The target is a DUF4878 domain-containing protein from Actinomycetota, and the sequence shown may represent a single domain. The site combines a helical segment, neighboring strands with hydrophobic side chains, and loops rich in glycine and serine. The binder is a nanobody of 126 residues, numbered sequentially along the chain, as is the target. All structures and effects come from a predictive model, and none is confirmed by experiment.

Target sequence: MRRKPTALALAVALAAAFAACGESDQEQAREVAQDYVEASNEGDFEAVCELYSQQFIEELGVGDCAAFVEENSSGAESELELVDVRAREDVATADIDIVSEGGGPIRVGLRMELNDADEWEIVSLQ

Starting nanobody: QVQLQESGGGLVQAGGSLRLSCAASGSDLRKYAVGWYRQAPGKEREFVAGIRVLGGTNYADSVKGRFTISRDNAKNTVYLQMNSLKPEDTAVYYCAVTKPKGGGRLSWDPDDMDYWGQGTQVTVSS

Predicted structure:
Amino acid sequence: MRRKPTALALAVALAAAFAACGESDQEQAREVAQDYVEASNEGDFEAVCELYSQQFIEELGVGDCAAFVEENSSGAESELELVDVRAREDVATADIDIVSEGGGPIRVGLRMELNDADEWEIVSLQ
Amino acid sequence: QVQLQESGGGLVQAGGSLRLSCAASGSDLRKYAVGWYRQAPGKEREFVAGIRVLGGTNYADSVKGRFTISRDNAKNTVYLQMNSLKPEDTAVYYCAVTKPKGGGRLSWDPDDMDYWGQGTQVTVSS
Repeated sequence: MRRKPTALALAVALAAAFAACGESDQEQAREVAQDYVEASNEGDFEAVCELYSQQFIEELGVGDCAAFVEENSSGAESELELVDVRAREDVATADIDIVSEGGGPIRVGLRMELNDADEWEIVSLQ
Repeated sequence: QVQLQESGGGLVQAGGSLRLSCAASGSDLRKYAVGWYRQAPGKEREFVAGIRVLGGTNYADSVKGRFTISRDNAKNTVYLQMNSLKPEDTAVYYCAVTKPKGGGRLSWDPDDMDYWGQGTQVTVSS
């Protein structure tokens, strides 16, 4: 079976190439969490909203995602720091500290899920 | 139509710690900004600490560095960790919630809060 050895080798090589050439789920999820932190800290709230799933945006119940994020995601002088990311199958959680002048840091969890295009999206804050 | 129940109050010596809980029913606290307020005998209710929908926090100057507000969305509960307690922290503590209404920043004015808990007594003895 020529197709099986070559196509198996090609399919196995393509599957192995996807695993070998692609980033791990952990690394990809970490990139999304890092992008969220960076966009938030730079005040690029449109970029923050592009990381949210459409369902999450609908659950917020707001007409302007970027304006809502600007008003609610950080108080004056708060900064976000990525602490940890854990991916397991099609779900990932990122731990993020929100650092402000008052009190100690507040830990917020990002829940991320893979969509149908194999892209990680933020689906809720925990 | 949100019901809020505070717990965790009590008597503690100066320098001690308490953790207050605000458990919600009837709605998802994730959609609310949540504030802690306190009222000492003969005084008006005052803002203590607040956490916004996407995790931004604010603290009254008198509690900065000693109190930390946090949220556990899985338990539909907000906490106030109170450390280094002083006799002047003696009061009834209330949690209250409001939905962001768009426009300007949330001022934490008690008159703008939509639902209130029944309060929990905190007494700090010298």

Initially, the binder's CDR2 lies against target Phe68, Val69, Asn72, Ser73 and Leu125 and reaches toward Ser100, Gly102 and Ile106, while Pro100 of CDR3 rests on target Phe68 and Asn72. Replacements are always in the binder. Each variant is compared with the baseline, the best design up to that point.

The first variant has lysine in place of Gly104, a CDR3 residue that grazes target Glu71. Predicted affinity is much lower. The model finds no reliable binding arrangement, so the nearby acidic side chain is apparently not enough to make a long, positive residue suitable here.

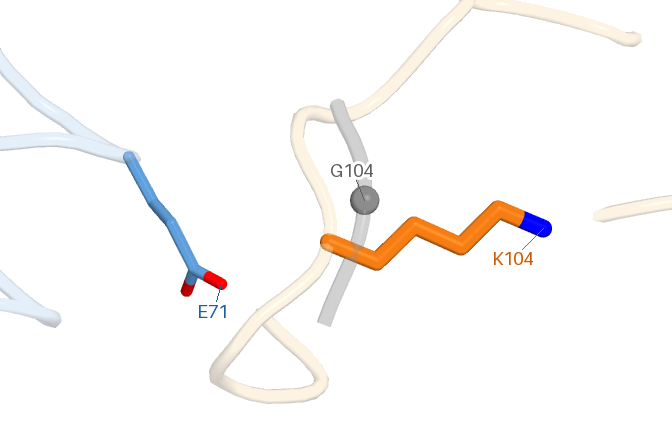
Lysine in place of Gly104 near target Glu71, with the old residue gray, the new one orange and the target blue. These views use one predicted model apiece and draw its polar contacts as dashes; the text follows the consensus of the predictions, so the two can differ.

With serine in place of the same Gly104, again beside target Glu71, the score is essentially unchanged. Serine makes the same marginal contact, suggesting that a small side chain fits but adds nothing. The starting design remains the baseline.

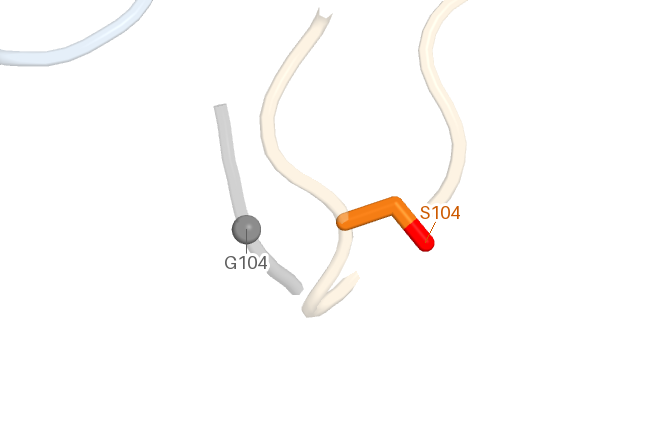
Serine in place of Gly104, with the old binder laid onto the new pose and no target residue close enough to draw.

Next come phenylalanine in place of both Leu54 and Gly55 in CDR2, and serine in place of Arg105 in CDR3. Leu54 contacts target Phe68, Val69, Asn72, Ser73 and Leu125. Gly55 only skims target Asn72, Ser73 and Ile98, and Arg105 skims Glu71 and Ala76. This variant is far superior by the score and becomes the baseline. Phe54 extends to target Tyr52, Phe56 and Leu60, while Phe55 covers Ile98, Val108, Leu110 and Leu125; Ser105 stays peripheral. Burial of these hydrophobic surfaces by the rings is a plausible explanation, although the replacements are not separated here.

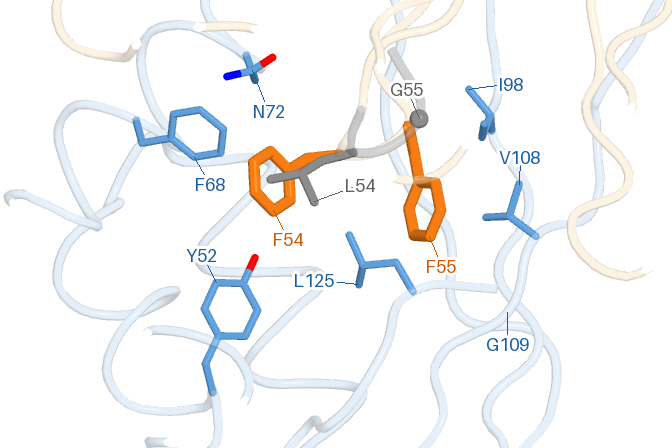
Phenylalanine in place of Leu54 and Gly55, with target residues including Tyr52, Phe68, Ile98, Val108 and Leu125.

Another variant carries leucine in place of Phe54, glutamate in place of Pro100 and valine in place of Gly104. Phe54 occupies the hydrophobic patch around target Phe68, Pro100 lies on Phe68 and Asn72, and Gly104 borders Glu71. The calculation strongly disfavors the combination and yields no dependable complex. A charge beside the target's aromatic ring may be costly, but any of the replacements could be responsible.

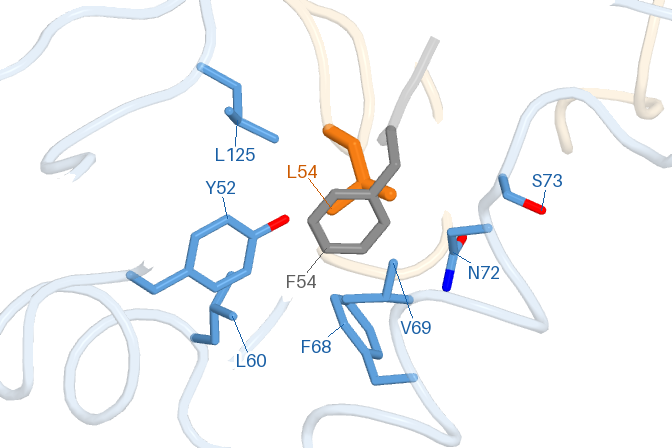
Leucine in place of Phe54, with target residues including Tyr52, Leu60, Phe68, Val69 and Leu125.

Valine in place of Gly56 and tryptophan in place of Tyr59, both in CDR2, are then combined with serine in place of Gly104. Gly56 is loosely near target Ala76 and Ser78, Tyr59 rests on Glu101 and Gly102, and Gly104 grazes Glu71. Binding is predicted to be much weaker. The pose shifts: Val56 meets target Ser73 and Ser78, Trp59 makes little contact, and Phe54 and Phe55 lose target Tyr52 and Ile98, respectively. The added bulk may displace CDR2.

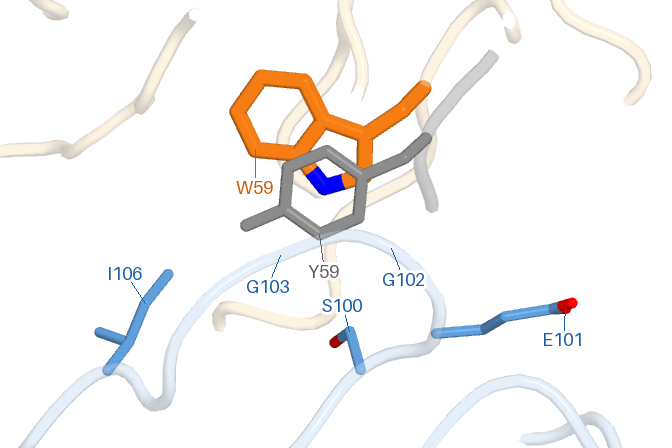
Tryptophan in place of Tyr59, with target Ser100, Glu101, Gly102, Gly103 and Ile106.

Serine in place of Gly104, still at the edge of target Glu71, is now tested alone on the present baseline. The variant is inferior by the score. Its slight contact with Glu71 persists, so the contacts do not explain the decline.

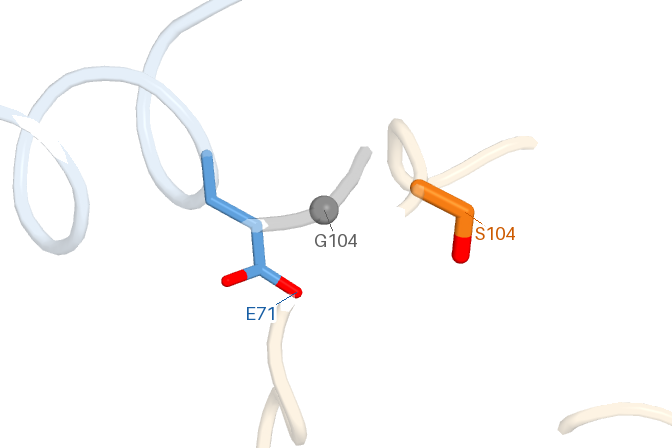
Serine in place of Gly104, beside target Glu71.

The following variant pairs that serine in place of Gly104 with asparagine in place of Arg52. In CDR2, Arg52 lies against target Asn72 and Ala76 and hydrogen-bonds to the Ser74 backbone. Predicted affinity is higher, and both replacements enter the baseline. Asn52 hydrogen-bonds to the backbone of target Asn72, while binder Tyr59, Gly65 and Thr68 gain contacts along the target's Gly102 to Gly104 loop. Some contacts are lost, including that of Phe55 with target Leu110. Because Ser104 alone is disfavored, the shorter Asn52 probably drives the gain, perhaps by reseating the binder.

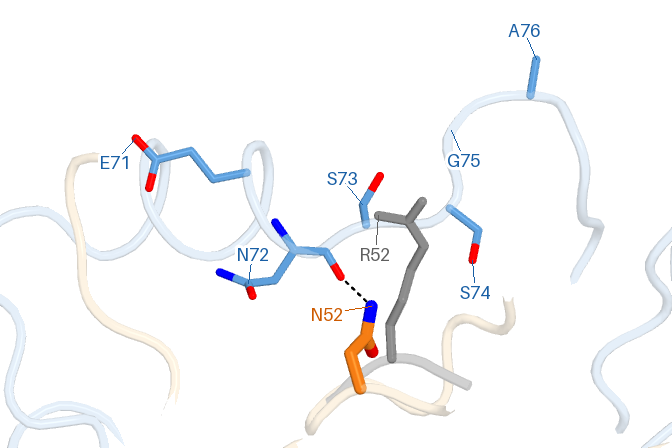
Asparagine in place of Arg52, with target residues Glu71 through Ala76.

Alanine in place of Phe55 removes the ring that covers target Ile98, Val108 and Leu125. This is predicted to diminish binding sharply, and no convincing pose remains. A methyl group presumably cannot cover enough of the hydrophobic strand surface.

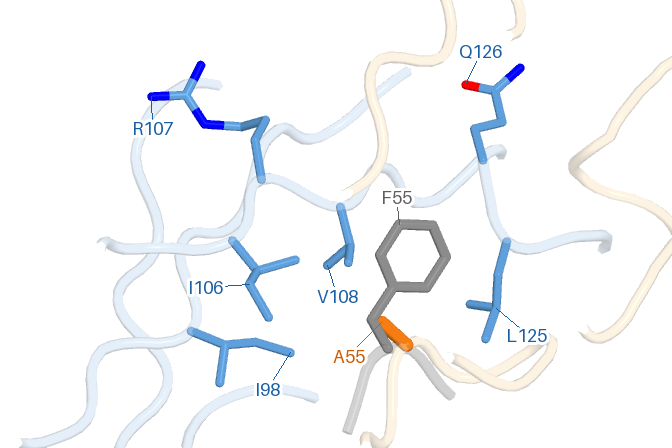
Alanine in place of Phe55, with target residues including Ile98, Val108 and Leu125.

A further variant has glutamate in place of Arg30, arginine in place of Phe54 and serine in place of Thr57. Arg30, in CDR1, brushes target Ser124 and Leu125; Phe54 sits among Tyr52, Leu60, Phe68, Val69 and Asn72; and Thr57, in CDR2, bonds through its backbone to Ser74. The result is far inferior by the score, with the binder's placement uncertain. Arginine in a hydrophobic patch is the likeliest cause, though it is not isolated.

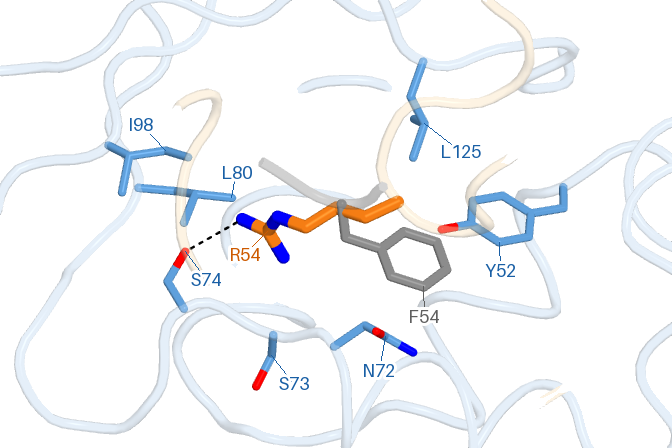
Arginine in place of Phe54, with target residues including Tyr52, Asn72, Leu80, Ile98 and Leu125.

Threonine in place of Phe54 alone alters the residue lying against target Tyr52, Leu60, Phe68, Val69 and Asn72. Predicted affinity is markedly lower. Thr54 packs only against target Leu125, which suggests that a short, partly polar side chain leaves the patch unfilled.

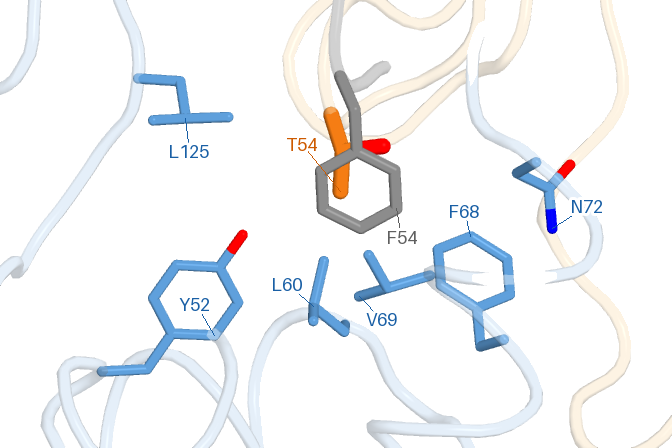
Threonine in place of Phe54, with target Tyr52, Leu60, Phe68, Val69, Asn72 and Leu125.

Leucine in place of Asn52, serine in place of Thr57 and isoleucine in place of Pro100 are introduced together. The original residues respectively bond to the backbone of target Asn72, bond to Ser74, and rest on Phe68 and Asn72. The calculation heavily disfavors this variant, and its pose is unresolved. Leucine cannot supply the asparagine's hydrogen bond, and losing proline may loosen CDR3; their contributions cannot be separated.

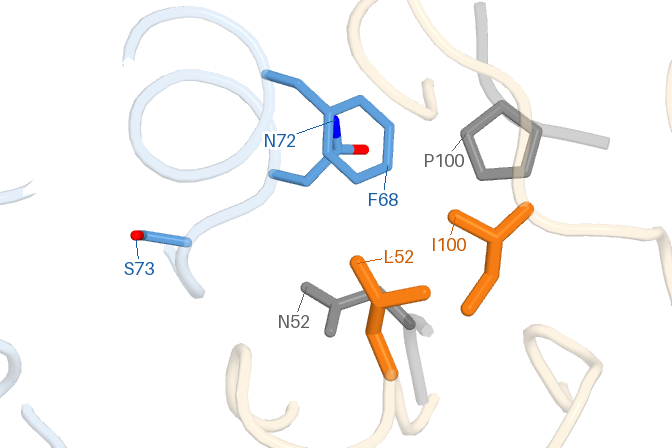
Leucine in place of Asn52 and isoleucine in place of Pro100, with target Phe68, Asn72 and Ser73.

The next pairing is leucine in place of Phe54, from the patch around target Phe68, and glutamine in place of Tyr59, which lies on target Gly102 and Gly103. It is predicted to bind more weakly. Leu54 keeps target Phe68, Val69 and Asn72 and adds Leu125, but misses Tyr52 and Leu60. Gln59 finds no stable partner, and binder Gly65 and Thr68 lose their hydrogen bonds to the glycine-rich loop. Reduced aromatic packing at either position could account for this.

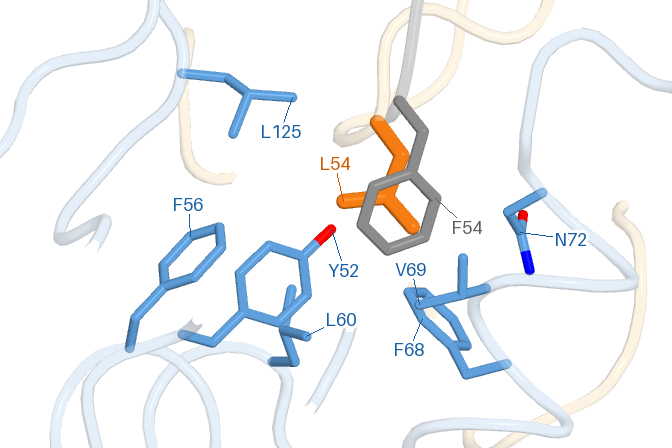
Leucine in place of Phe54, with target residues including Tyr52, Leu60, Phe68, Val69 and Leu125.

Serine in place of Asn52 shortens the side chain that touches target Asn72 and bonds to its backbone. Predicted affinity falls steeply. Ser52 preserves both interactions, so the contacts give no explanation; a hydrogen bond here appears insufficient by itself.

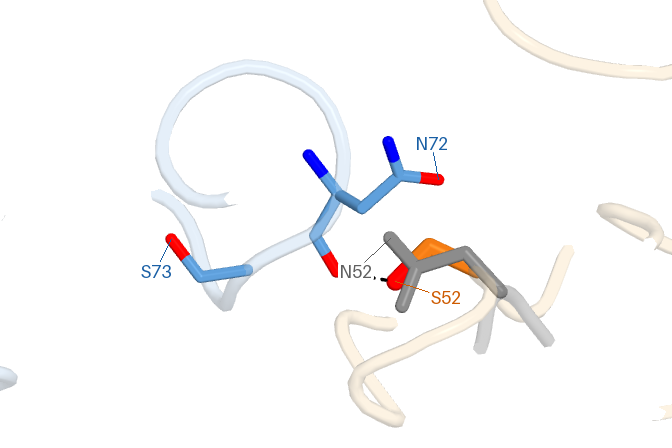
Serine in place of Asn52, with target Asn72 and Ser73.

Glycine in place of Asn52, the partner of target Asn72, is combined with glutamine in place of Tyr59, the partner of target Gly102 and Gly103. This variant is predicted to bind far more weakly. No trustworthy pose emerges, possibly because CDR2 loses support on both the helix and the loop.

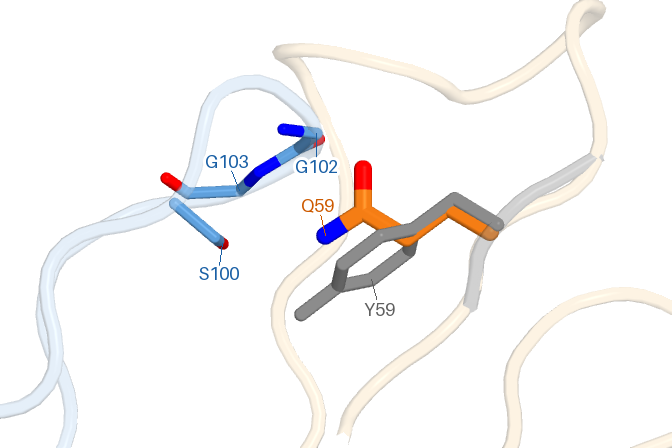
Glutamine in place of Tyr59, laid onto the earlier design's pose, with target Ser100, Gly102 and Gly103.

Another combination has leucine in place of Phe54, lysine in place of Thr57 and glutamate in place of Pro100. These positions contact the target's hydrophobic patch, Ser74, and Phe68 with Asn72, respectively. The variant is greatly inferior by the score and has no well-defined pose. Since the model still places a binder carrying Leu54 with Gln59, the new charges are the stronger suspects.

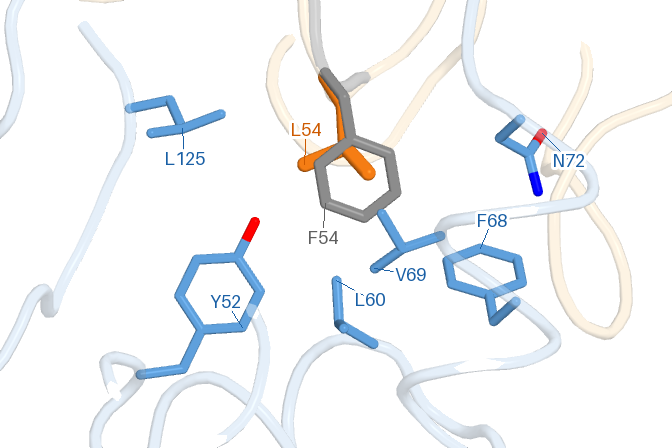
Leucine in place of Phe54, laid onto the earlier design's pose, with target residues including Tyr52, Leu60 and Phe68.

Serine in place of the binder's Gly102 changes a CDR3 residue that lightly touches target Val62, Phe68 and Glu71. The replacement is predicted to boost binding and joins the baseline. Ser102 remains just as peripheral, but Thr57 regains backbone hydrogen bonds with target Glu77 and Ser78, and Phe54 trades target Tyr52 for Ser73. The benefit may therefore be indirect, through the conformation of CDR3.

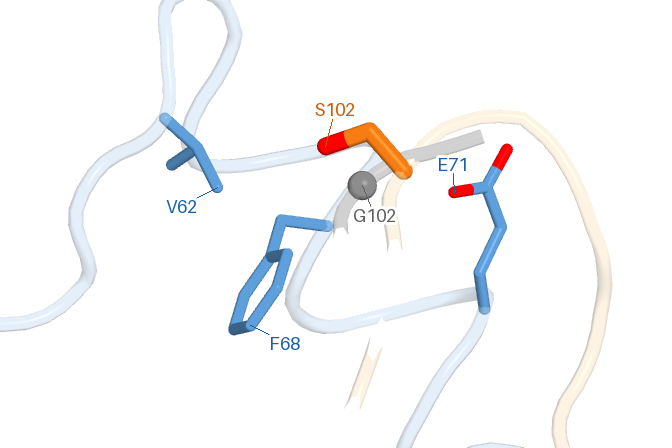
Serine in place of binder Gly102, with target Val62, Phe68 and Glu71.

Glycine in place of Phe55 removes the side chain lying on target Ile98, Val108, Leu125 and Gln126. The calculation strongly disfavors it. Gly55 scarcely reaches target Ile98 and Val108, and Tyr59 loses its hold on the glycine-rich loop. Together with the alanine result, this points to Phe55 as an anchor.

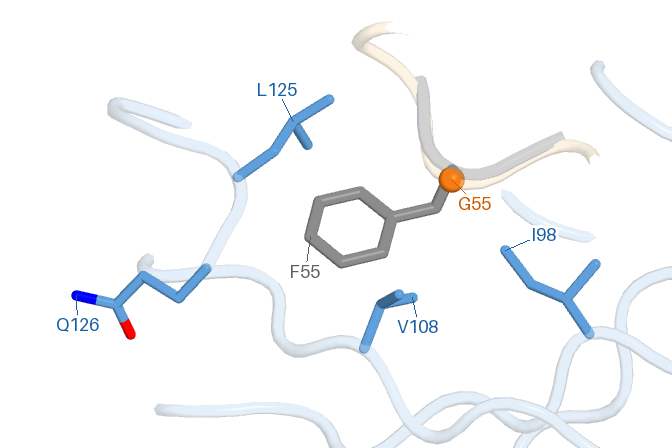
Glycine in place of Phe55, with target Ile98, Val108, Leu125 and Gln126.

Alanine in place of Ile51, a CDR2 residue grazing target Ile106, is paired with arginine in place of Ser102, which borders target Val62, Phe68 and Glu71. Predicted affinity is much lower, and the binder cannot be placed reliably. Arginine may crowd the interface, or alanine may weaken the internal support of CDR2.

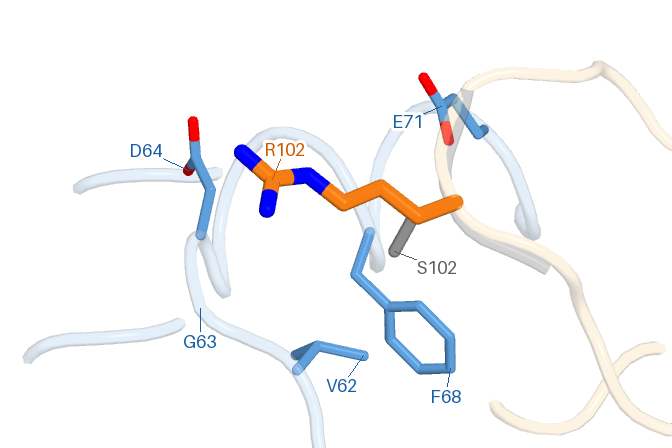
Arginine in place of Ser102, with target Val62, Gly63, Asp64, Phe68 and Glu71.

The best design overall is the baseline established by Ser102, which also carries Asn52, Phe54, Phe55, Ser104 and Ser105. It is predicted to bind far more tightly than the starting nanobody, with a confidently modelled interface.

Final nanobody: QVQLQESGGGLVQAGGSLRLSCAASGSDLRKYAVGWYRQAPGKEREFVAGINVFFGTNYADSVKGRFTISRDNAKNTVYLQMNSLKPEDTAVYYCAVTKPKSGSSLSWDPDDMDYWGQGTQVTVSS

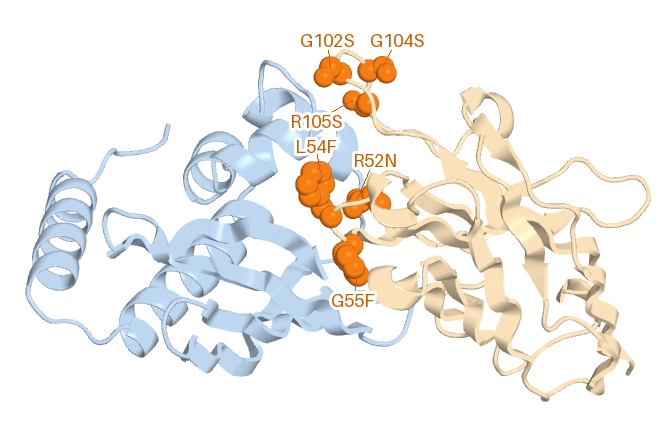
The final complex, with the target pale blue, the binder pale orange and side chains that differ from the start as orange spheres.

For this target, the predictions favor adjacent large hydrophobic residues in CDR2: Phe54 against target Phe68, Val69 and Leu125, and Phe55 over target Ile98, Val108 and Leu125. They favor asparagine at binder position 52, bonded to the backbone of target Asn72. Tyr59 on the glycine-rich loop and Pro100 on target Phe68 appear worth keeping, although neither is replaced alone. Hydrogen bonds involving backbone atoms secure the margins, from Thr57 to target Glu77 and Ser78, from CDR3 to target Glu71 and Asn72, and from the framework to the glycine-rich loop; binder Lys64 adds a salt bridge to target Glu77. Small residues suit binder positions 102 and 104, with serine favored at 102. The calculations argue against shrinking either phenylalanine, serine at 52 and lysine at 104, and, less directly, against charges at 54, 57, 100 or 102.